The surface this binder covered was a patch of loop, short helix and strand, where a few greasy side chains sat among positively charged lysines and arginines. It belongs to a chemokine interleukin-8-like domain-containing protein from the fish group Otophysi, and the binder was a helical miniprotein of 90 residues. All the structures here were modeled, so every effect on binding is a prediction rather than a measurement.

Target sequence: MSTAAAALLLFTAVFWGKTEAFSDDALDCCLSTSGQLVPRHIVVSYMVQSQDTGCSLSATVFITRKGKRLCSPPPEHKAYPWVAKLIAHLEKLQEKQHNKRQ

Starting binder: SEEIEALHEVIAYLKWVEQDAKEGDYDPDDIRLFREVMREHEEVLSERVHELGRRFIEAFRRGDRRGMVRILREMEEEYERLLREEAAAQ

Structure prediction before any mutation:
Amino acid sequence: MSTAAAALLLFTAVFWGKTEAFSDDALDCCLSTSGQLVPRHIVVSYMVQSQDTGCSLSATVFITRKGKRLCSPPPEHKAYPWVAKLIAHLEKLQEKQHNKRQ
Amino acid sequence: SEEIEALHEVIAYLKWVEQDAKEGDYDPDDIRLFREVMREHEEVLSERVHELGRRFIEAFRRGDRRGMVRILREMEEEYERLLREEAAAQ
Repeated sequence: MSTAAAALLLFTAVFWGKTEAFSDDALDCCLSTSGQLVPRHIVVSYMVQSQDTGCSLSATVFITRKGKRLCSPPPEHKAYPWVAKLIAHLEKLQEKQHNKRQ
Repeated sequence: SEEIEALHEVIAYLKWVEQDAKEGDYDPDDIRLFREVMREHEEVLSERVHELGRRFIEAFRRGDRRGMVRILREMEEEYERLLREEAAAQ
């Protein structure tokens, strides 16, 4: 049994114990962001990426009606206060649409 | 002001429509929703902005991306003019 067999066992154990973090919603991290205003009418959901989610860049990922991902600044970014406002809007909308998946 | 905020939102929406169109995505639902955006702000937006919105729709239907970009620039000029007028009124 070689180092390849040991690597497979370690990979399996790491995969089993870390799959939740690795397969988390940060599978495809934003590498840059745009400050372009994202209109509330085209987005249906969001997620926040950061080092805590396994991404090197802090950002907000908005999901559009068409299934596209928009990479926006993180909600705490002082230059883009509209991001936090859009998140709050989506949270309120999500509460009213319990039978829709976001 | 309400006019400035409304026009900013209209411009932001149409920029996303034009970006999708640049990638070949001419989705009629984008125009249907745009009409709702304009209706939400009907009383606040100027007649010029409403005319520009109609021209954008026509350019979209023809697949005229240069026209769409030009109309967006005209809306941005209107927006900048409103900002200057607000600053001057202080």

At the start, the binder's first helix laid H8, A12, Y13 and W16 across target residues L37, P39, H41, I42 and L70. From the second helix, L33 and V37 met the target's H41, with L33 also reaching R65. Around them, acidic binder residues paired with the target's R40, K66 and K68. Each mutant was built on the current lead, initially this design, and compared with it.

The E23->G mutant's predicted binding paralleled that of the current lead. On the binder's first helix, E23 had formed a salt bridge, a pairing of opposite charges, with the target's K68. Glycine made no lasting contact. Binder D20 also paired with K68, which may explain why the loss was tolerated. The swap was not kept.

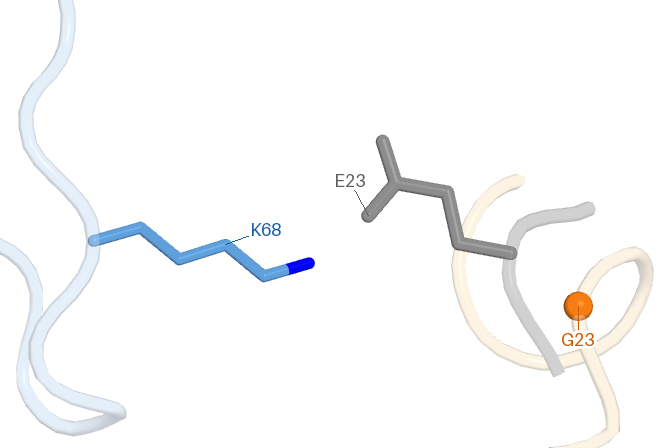
E23->G beside target K68, with the old side chain in gray, the new residue in orange and the target in blue. Dashes in these pictures mark polar contacts in a single prediction; only those that persist from model to model count as bonds in the text.

For D25->E, the computed verdict was an equivalent binder, and the lead stayed as it was. In the loop between the first two helices, aspartate had paired with target K66, while the longer glutamate paired with K68 instead. Binder Y13 also lost its contact with target H41. Exchanging one lysine partner for another appeared to be an even trade.

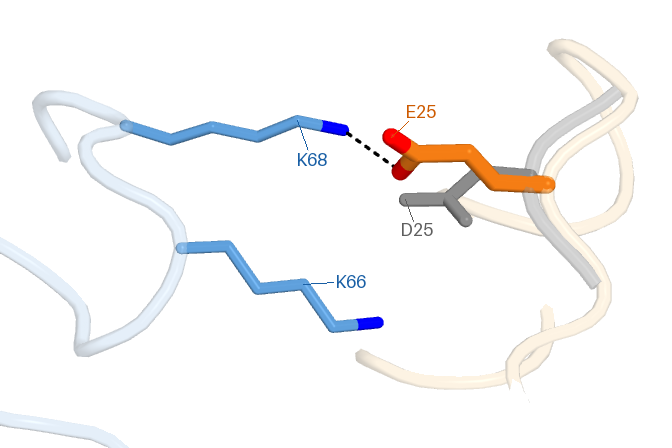
D25->E with target residues K66 and K68.

Modeling placed D30->G below the current lead. D30, on the second helix, had made a salt bridge to target K66, and glycine offered nothing in its place. Other binder acids also reached that lysine, but apparently could not compensate. Glycine's flexibility may have loosened the helix as well.

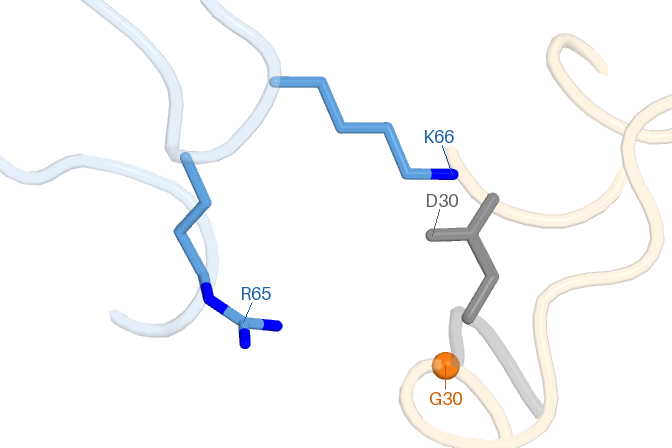
D30->G with target residues R65 and K66.

The Q19->A mutant was predicted to bind about as well as the current lead and was set aside. Alanine removed a hydrogen bond between the first helix and Q36, in a target loop, and binder Y13 again came away from target H41. Neither contact seemed to contribute much. An exposed hydrogen bond often gains little, since water can satisfy both partners.

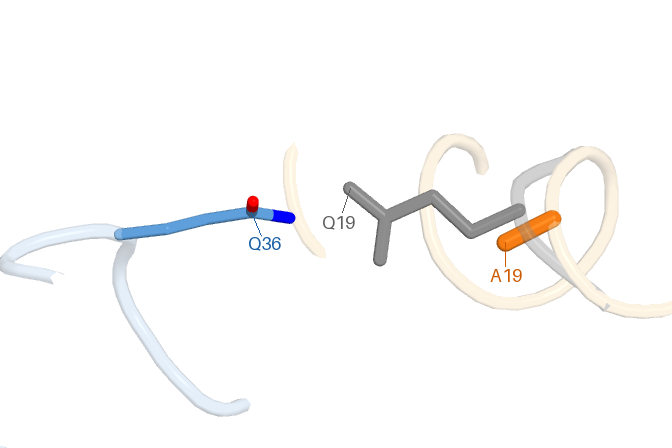
Q19->A beside target Q36.

The prediction for H50->K was an equivalent binder, so histidine stayed. This position lay on the third helix, and neither side chain had any regular contact with the target. The added positive charge was probably too far away to matter.

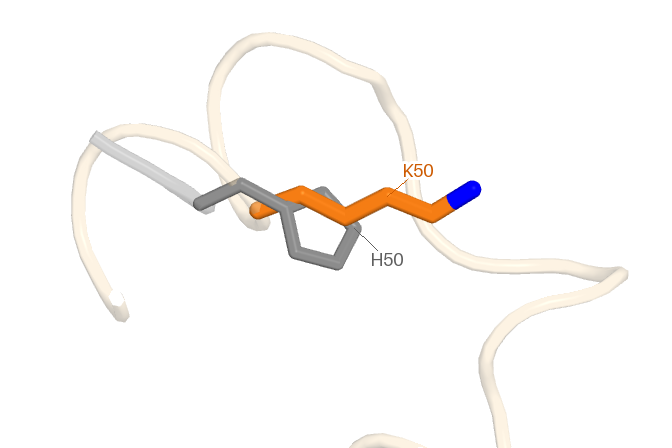
H50->K, with no target residue near enough to draw.

D30->L ranked below the current lead in predicted binding. The swap removed the aspartate that paired with target K66, and the mutant could not be placed reliably on the target, leaving its contacts unknown. Leucine suits a helix far better than glycine does, yet both fell short here. That suggested their shared problem was the missing negative charge.

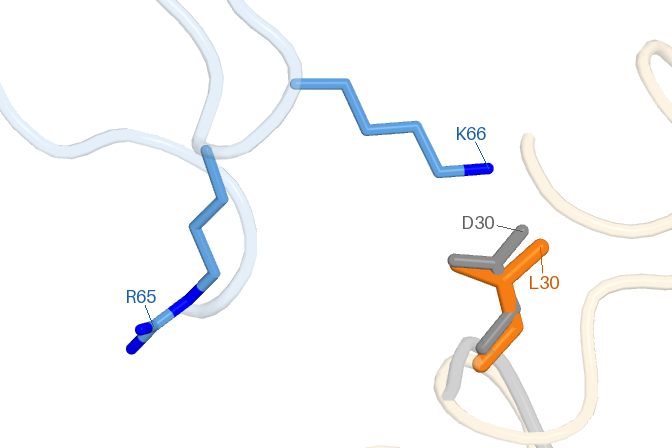
D30->L with target residues R65 and K66.

The A12->F mutant's predicted binding fell far short of the current lead's. Alanine's small methyl group had nestled against L37 and P39, where the first helix met a target loop. With phenylalanine, no dependable arrangement of the complex emerged. The likely reason was crowding: even a hydrophobic neighborhood cannot take a large ring if there is room for little more than a methyl.

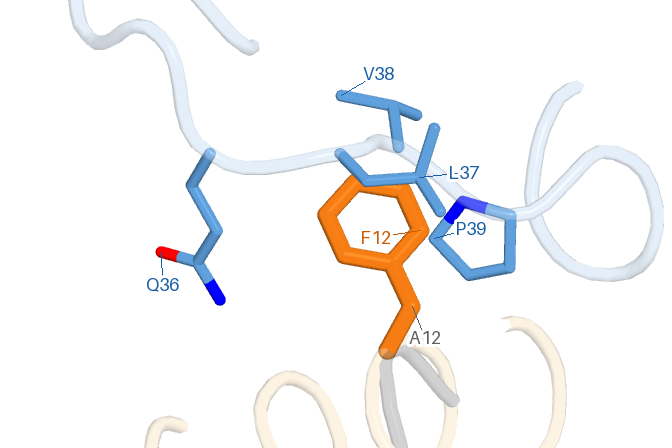
A12->F laid onto the earlier design's pose, with target Q36, L37, V38 and P39.

For Q19->S, the modeled verdict was a comparable binder, and the lead was unchanged. Serine is polar but shorter than glutamine, and it did not maintain the hydrogen bond to target Q36. Together with the alanine result, this suggested that the bond was dispensable.

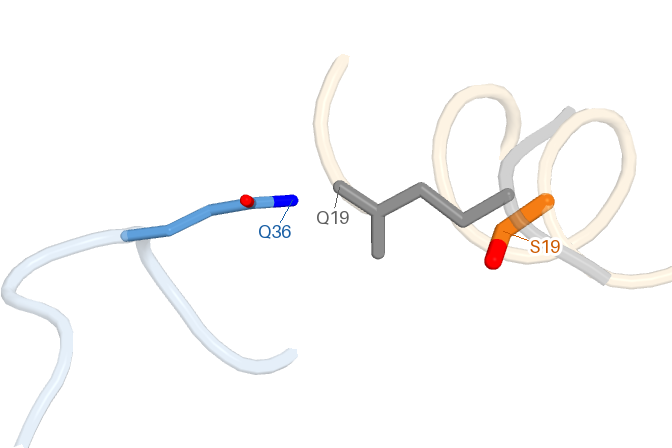
Q19->S beside target Q36.

The calculations put E9->V above the current lead, and the swap was carried forward. On the first helix, E9 had formed a salt bridge with target R40, whereas valine only grazed L37 and H41. These contacts did not readily explain the gain. One possibility is that a small nonpolar group suited the edge of the hydrophobic patch, while binder E40 could still supply a partner for R40.

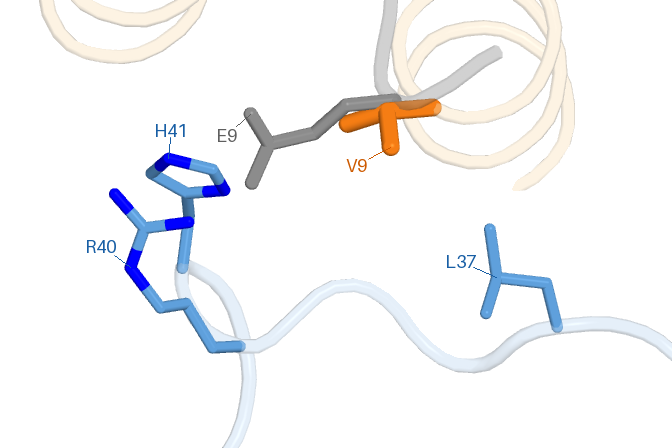
E9->V with target residues L37, R40 and H41.

The P28->A mutant matched the current lead, now carrying V9, in predicted binding. Neither proline nor alanine engaged the target from this spot at the start of the second helix. Proline's rigidity did not appear essential there, but alanine brought no advantage and was not adopted.

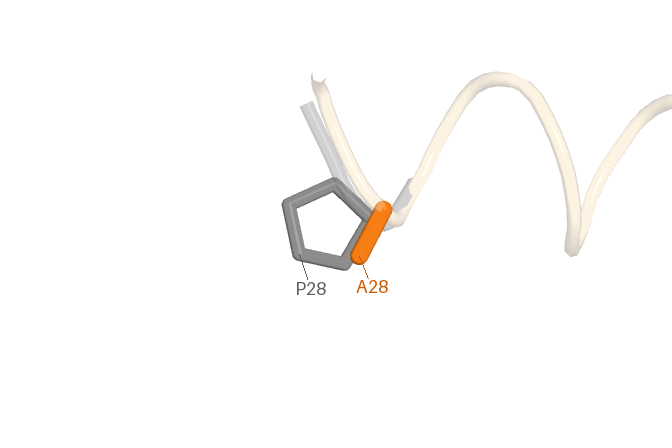
P28->A, with no target residue close enough to show.

For L33->I, the prediction was an improved binder, and it became the current lead. In the V9 design, this second-helix leucine had rested against target R65 alone, no longer touching H41. Isoleucine contacted both. The two side chains are the same size, but isoleucine branches closer to the backbone, a shape that may have fitted better between the histidine ring and the arginine's long stem.

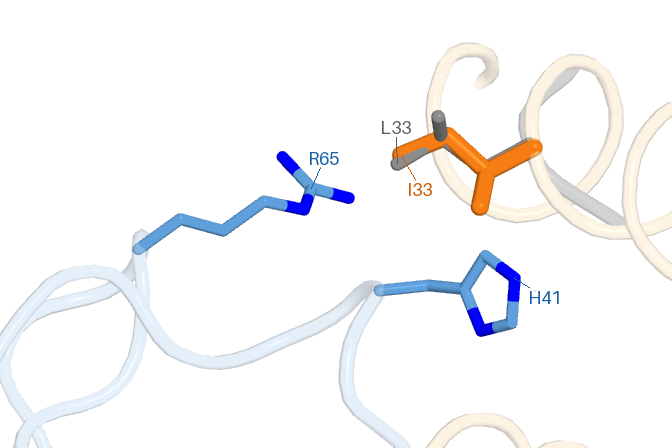
L33->I with target residues H41 and R65.

Modeling placed E23->D level with the current lead, so glutamate remained. Aspartate kept the charge but was one carbon shorter, and the salt bridge to target K68 dwindled to a faint contact. As with glycine at this position, giving up the bridge seemed to cost little.

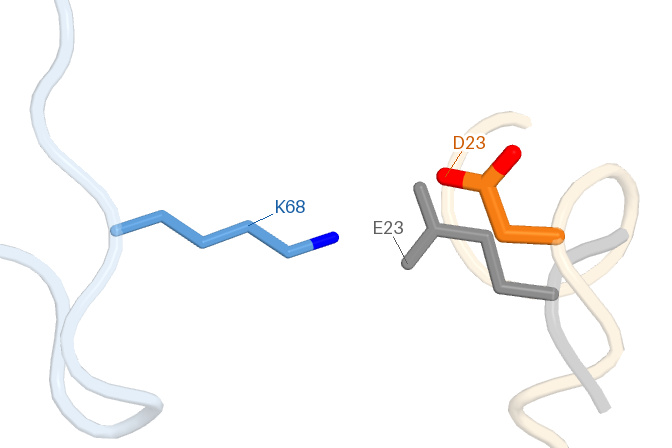
E23->D beside target K68.

The W16->M mutant's expected binding was on a par with the current lead's, and the swap was not kept. In that lead, the first-helix tryptophan lay against target I42 and K66. Methionine touched I42 and the strand residue L70, while binder Y13 and I33 both lost contact with target H41. A flexible hydrophobic chain could apparently stand in for the big ring, perhaps with gains and losses canceling.

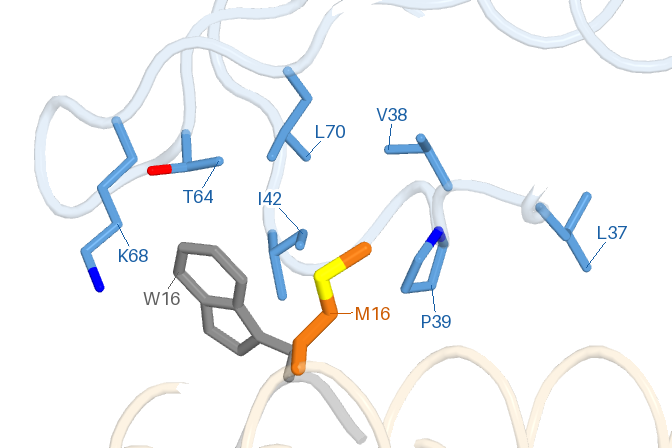
W16->M among target L37, V38, P39, I42, T64, K68 and L70.

The computed verdict on I33->R was an impaired binder. Isoleucine had fitted against target H41 and R65. Arginine retained only the R65 contact and brought its own positive charge close to that residue's. Binder D27 and D30, which in the current lead formed salt bridges with R65, both lost them. Repulsion probably disturbed this small network of charges, and isoleucine stayed.

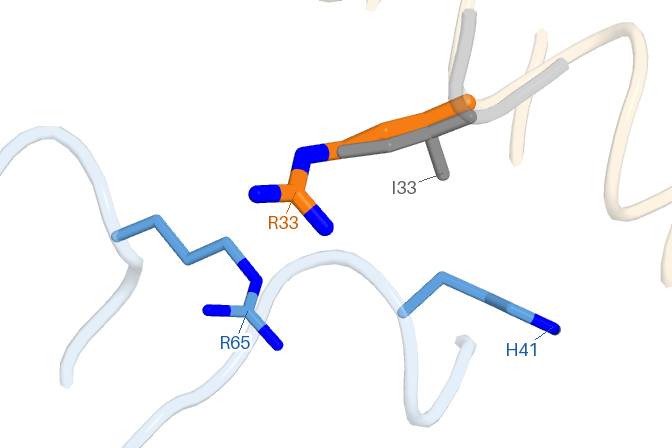
I33->R with target residues H41 and R65.

W16->F ranked above the current lead in predicted binding and was carried forward. Where tryptophan had touched target I42 and K66, phenylalanine settled against Q36, V38, P39, I42 and L70, although binder Y13 lost its contact with target H41. The smaller ring seemed to sit more snugly in this largely hydrophobic patch. Methionine had also reached L70 without a gain, so the flat, compact shape probably mattered more than that contact alone.

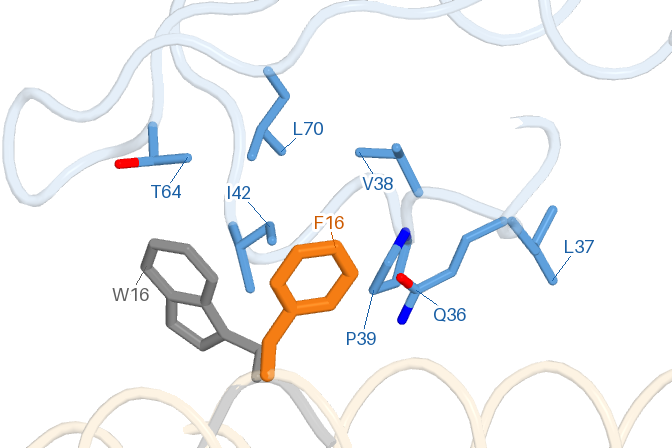
W16->F among target Q36, L37, V38, P39, I42, T64 and L70.

The E40->Q mutant was predicted to underperform the current lead by a wide margin. From the second helix, E40 had made both a salt bridge to target R40 and a hydrogen bond to target H41. With glutamine, the modeling gave no trustworthy placement of the binder. Glutamine has nearly the same shape as glutamate and can still form hydrogen bonds, which pointed to the lost charge as the cause.

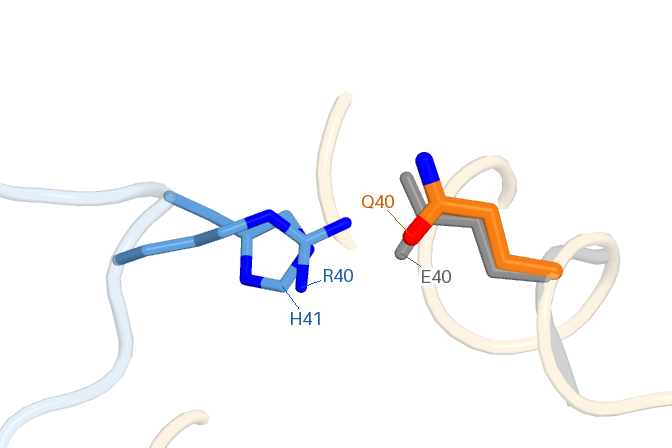
E40->Q laid onto the earlier design's pose, with target R40 and H41.

The best design overall was E9->V/W16->F/L33->I. Its predicted binding was far better than the starting binder's, and its interface was modeled with confidence.

Final binder: SEEIEALHVVIAYLKFVEQDAKEGDYDPDDIRIFREVMREHEEVLSERVHELGRRFIEAFRRGDRRGMVRILREMEEEYERLLREEAAAQ

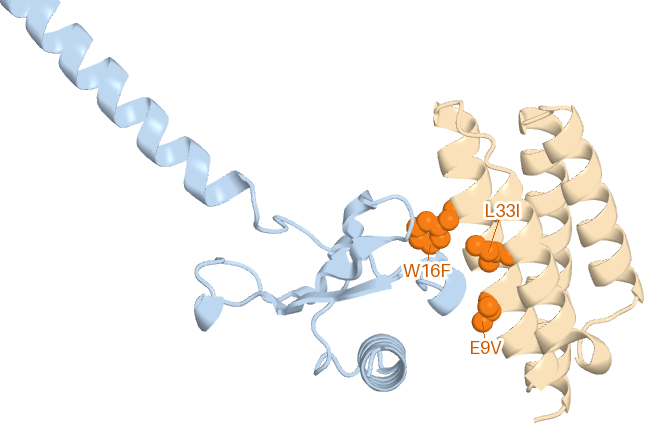
The whole final complex, with the target in pale blue, the binder in pale orange and the side chains of E9->V/W16->F/L33->I as orange spheres.

Against this target, the predictions favored a closely fitted hydrophobic center. On the binder's first helix, that meant a small residue at position 12 against target L37 and P39, and phenylalanine at 16 against V38, P39, I42 and L70. Valine was preferred to glutamate at binder position 9, for reasons that remained unclear. On the second helix, isoleucine at 33 best suited target H41 and R65. Binder H8, Y13 and V37 completed the packing but were never varied.

Around that center, the predictions favored acids at two particular binder positions: E40, facing target R40 and H41, and D30, facing target R65 and K66. Binder D20 and D27 also made salt bridges, though their importance went untested, while positions 19, 23, 25, 28 and 50 tolerated the swaps tried. The changes to avoid, by these models, were a bulky ring at 12, a positive charge at 33, and loss of the negative charge at 30 or, especially, at 40.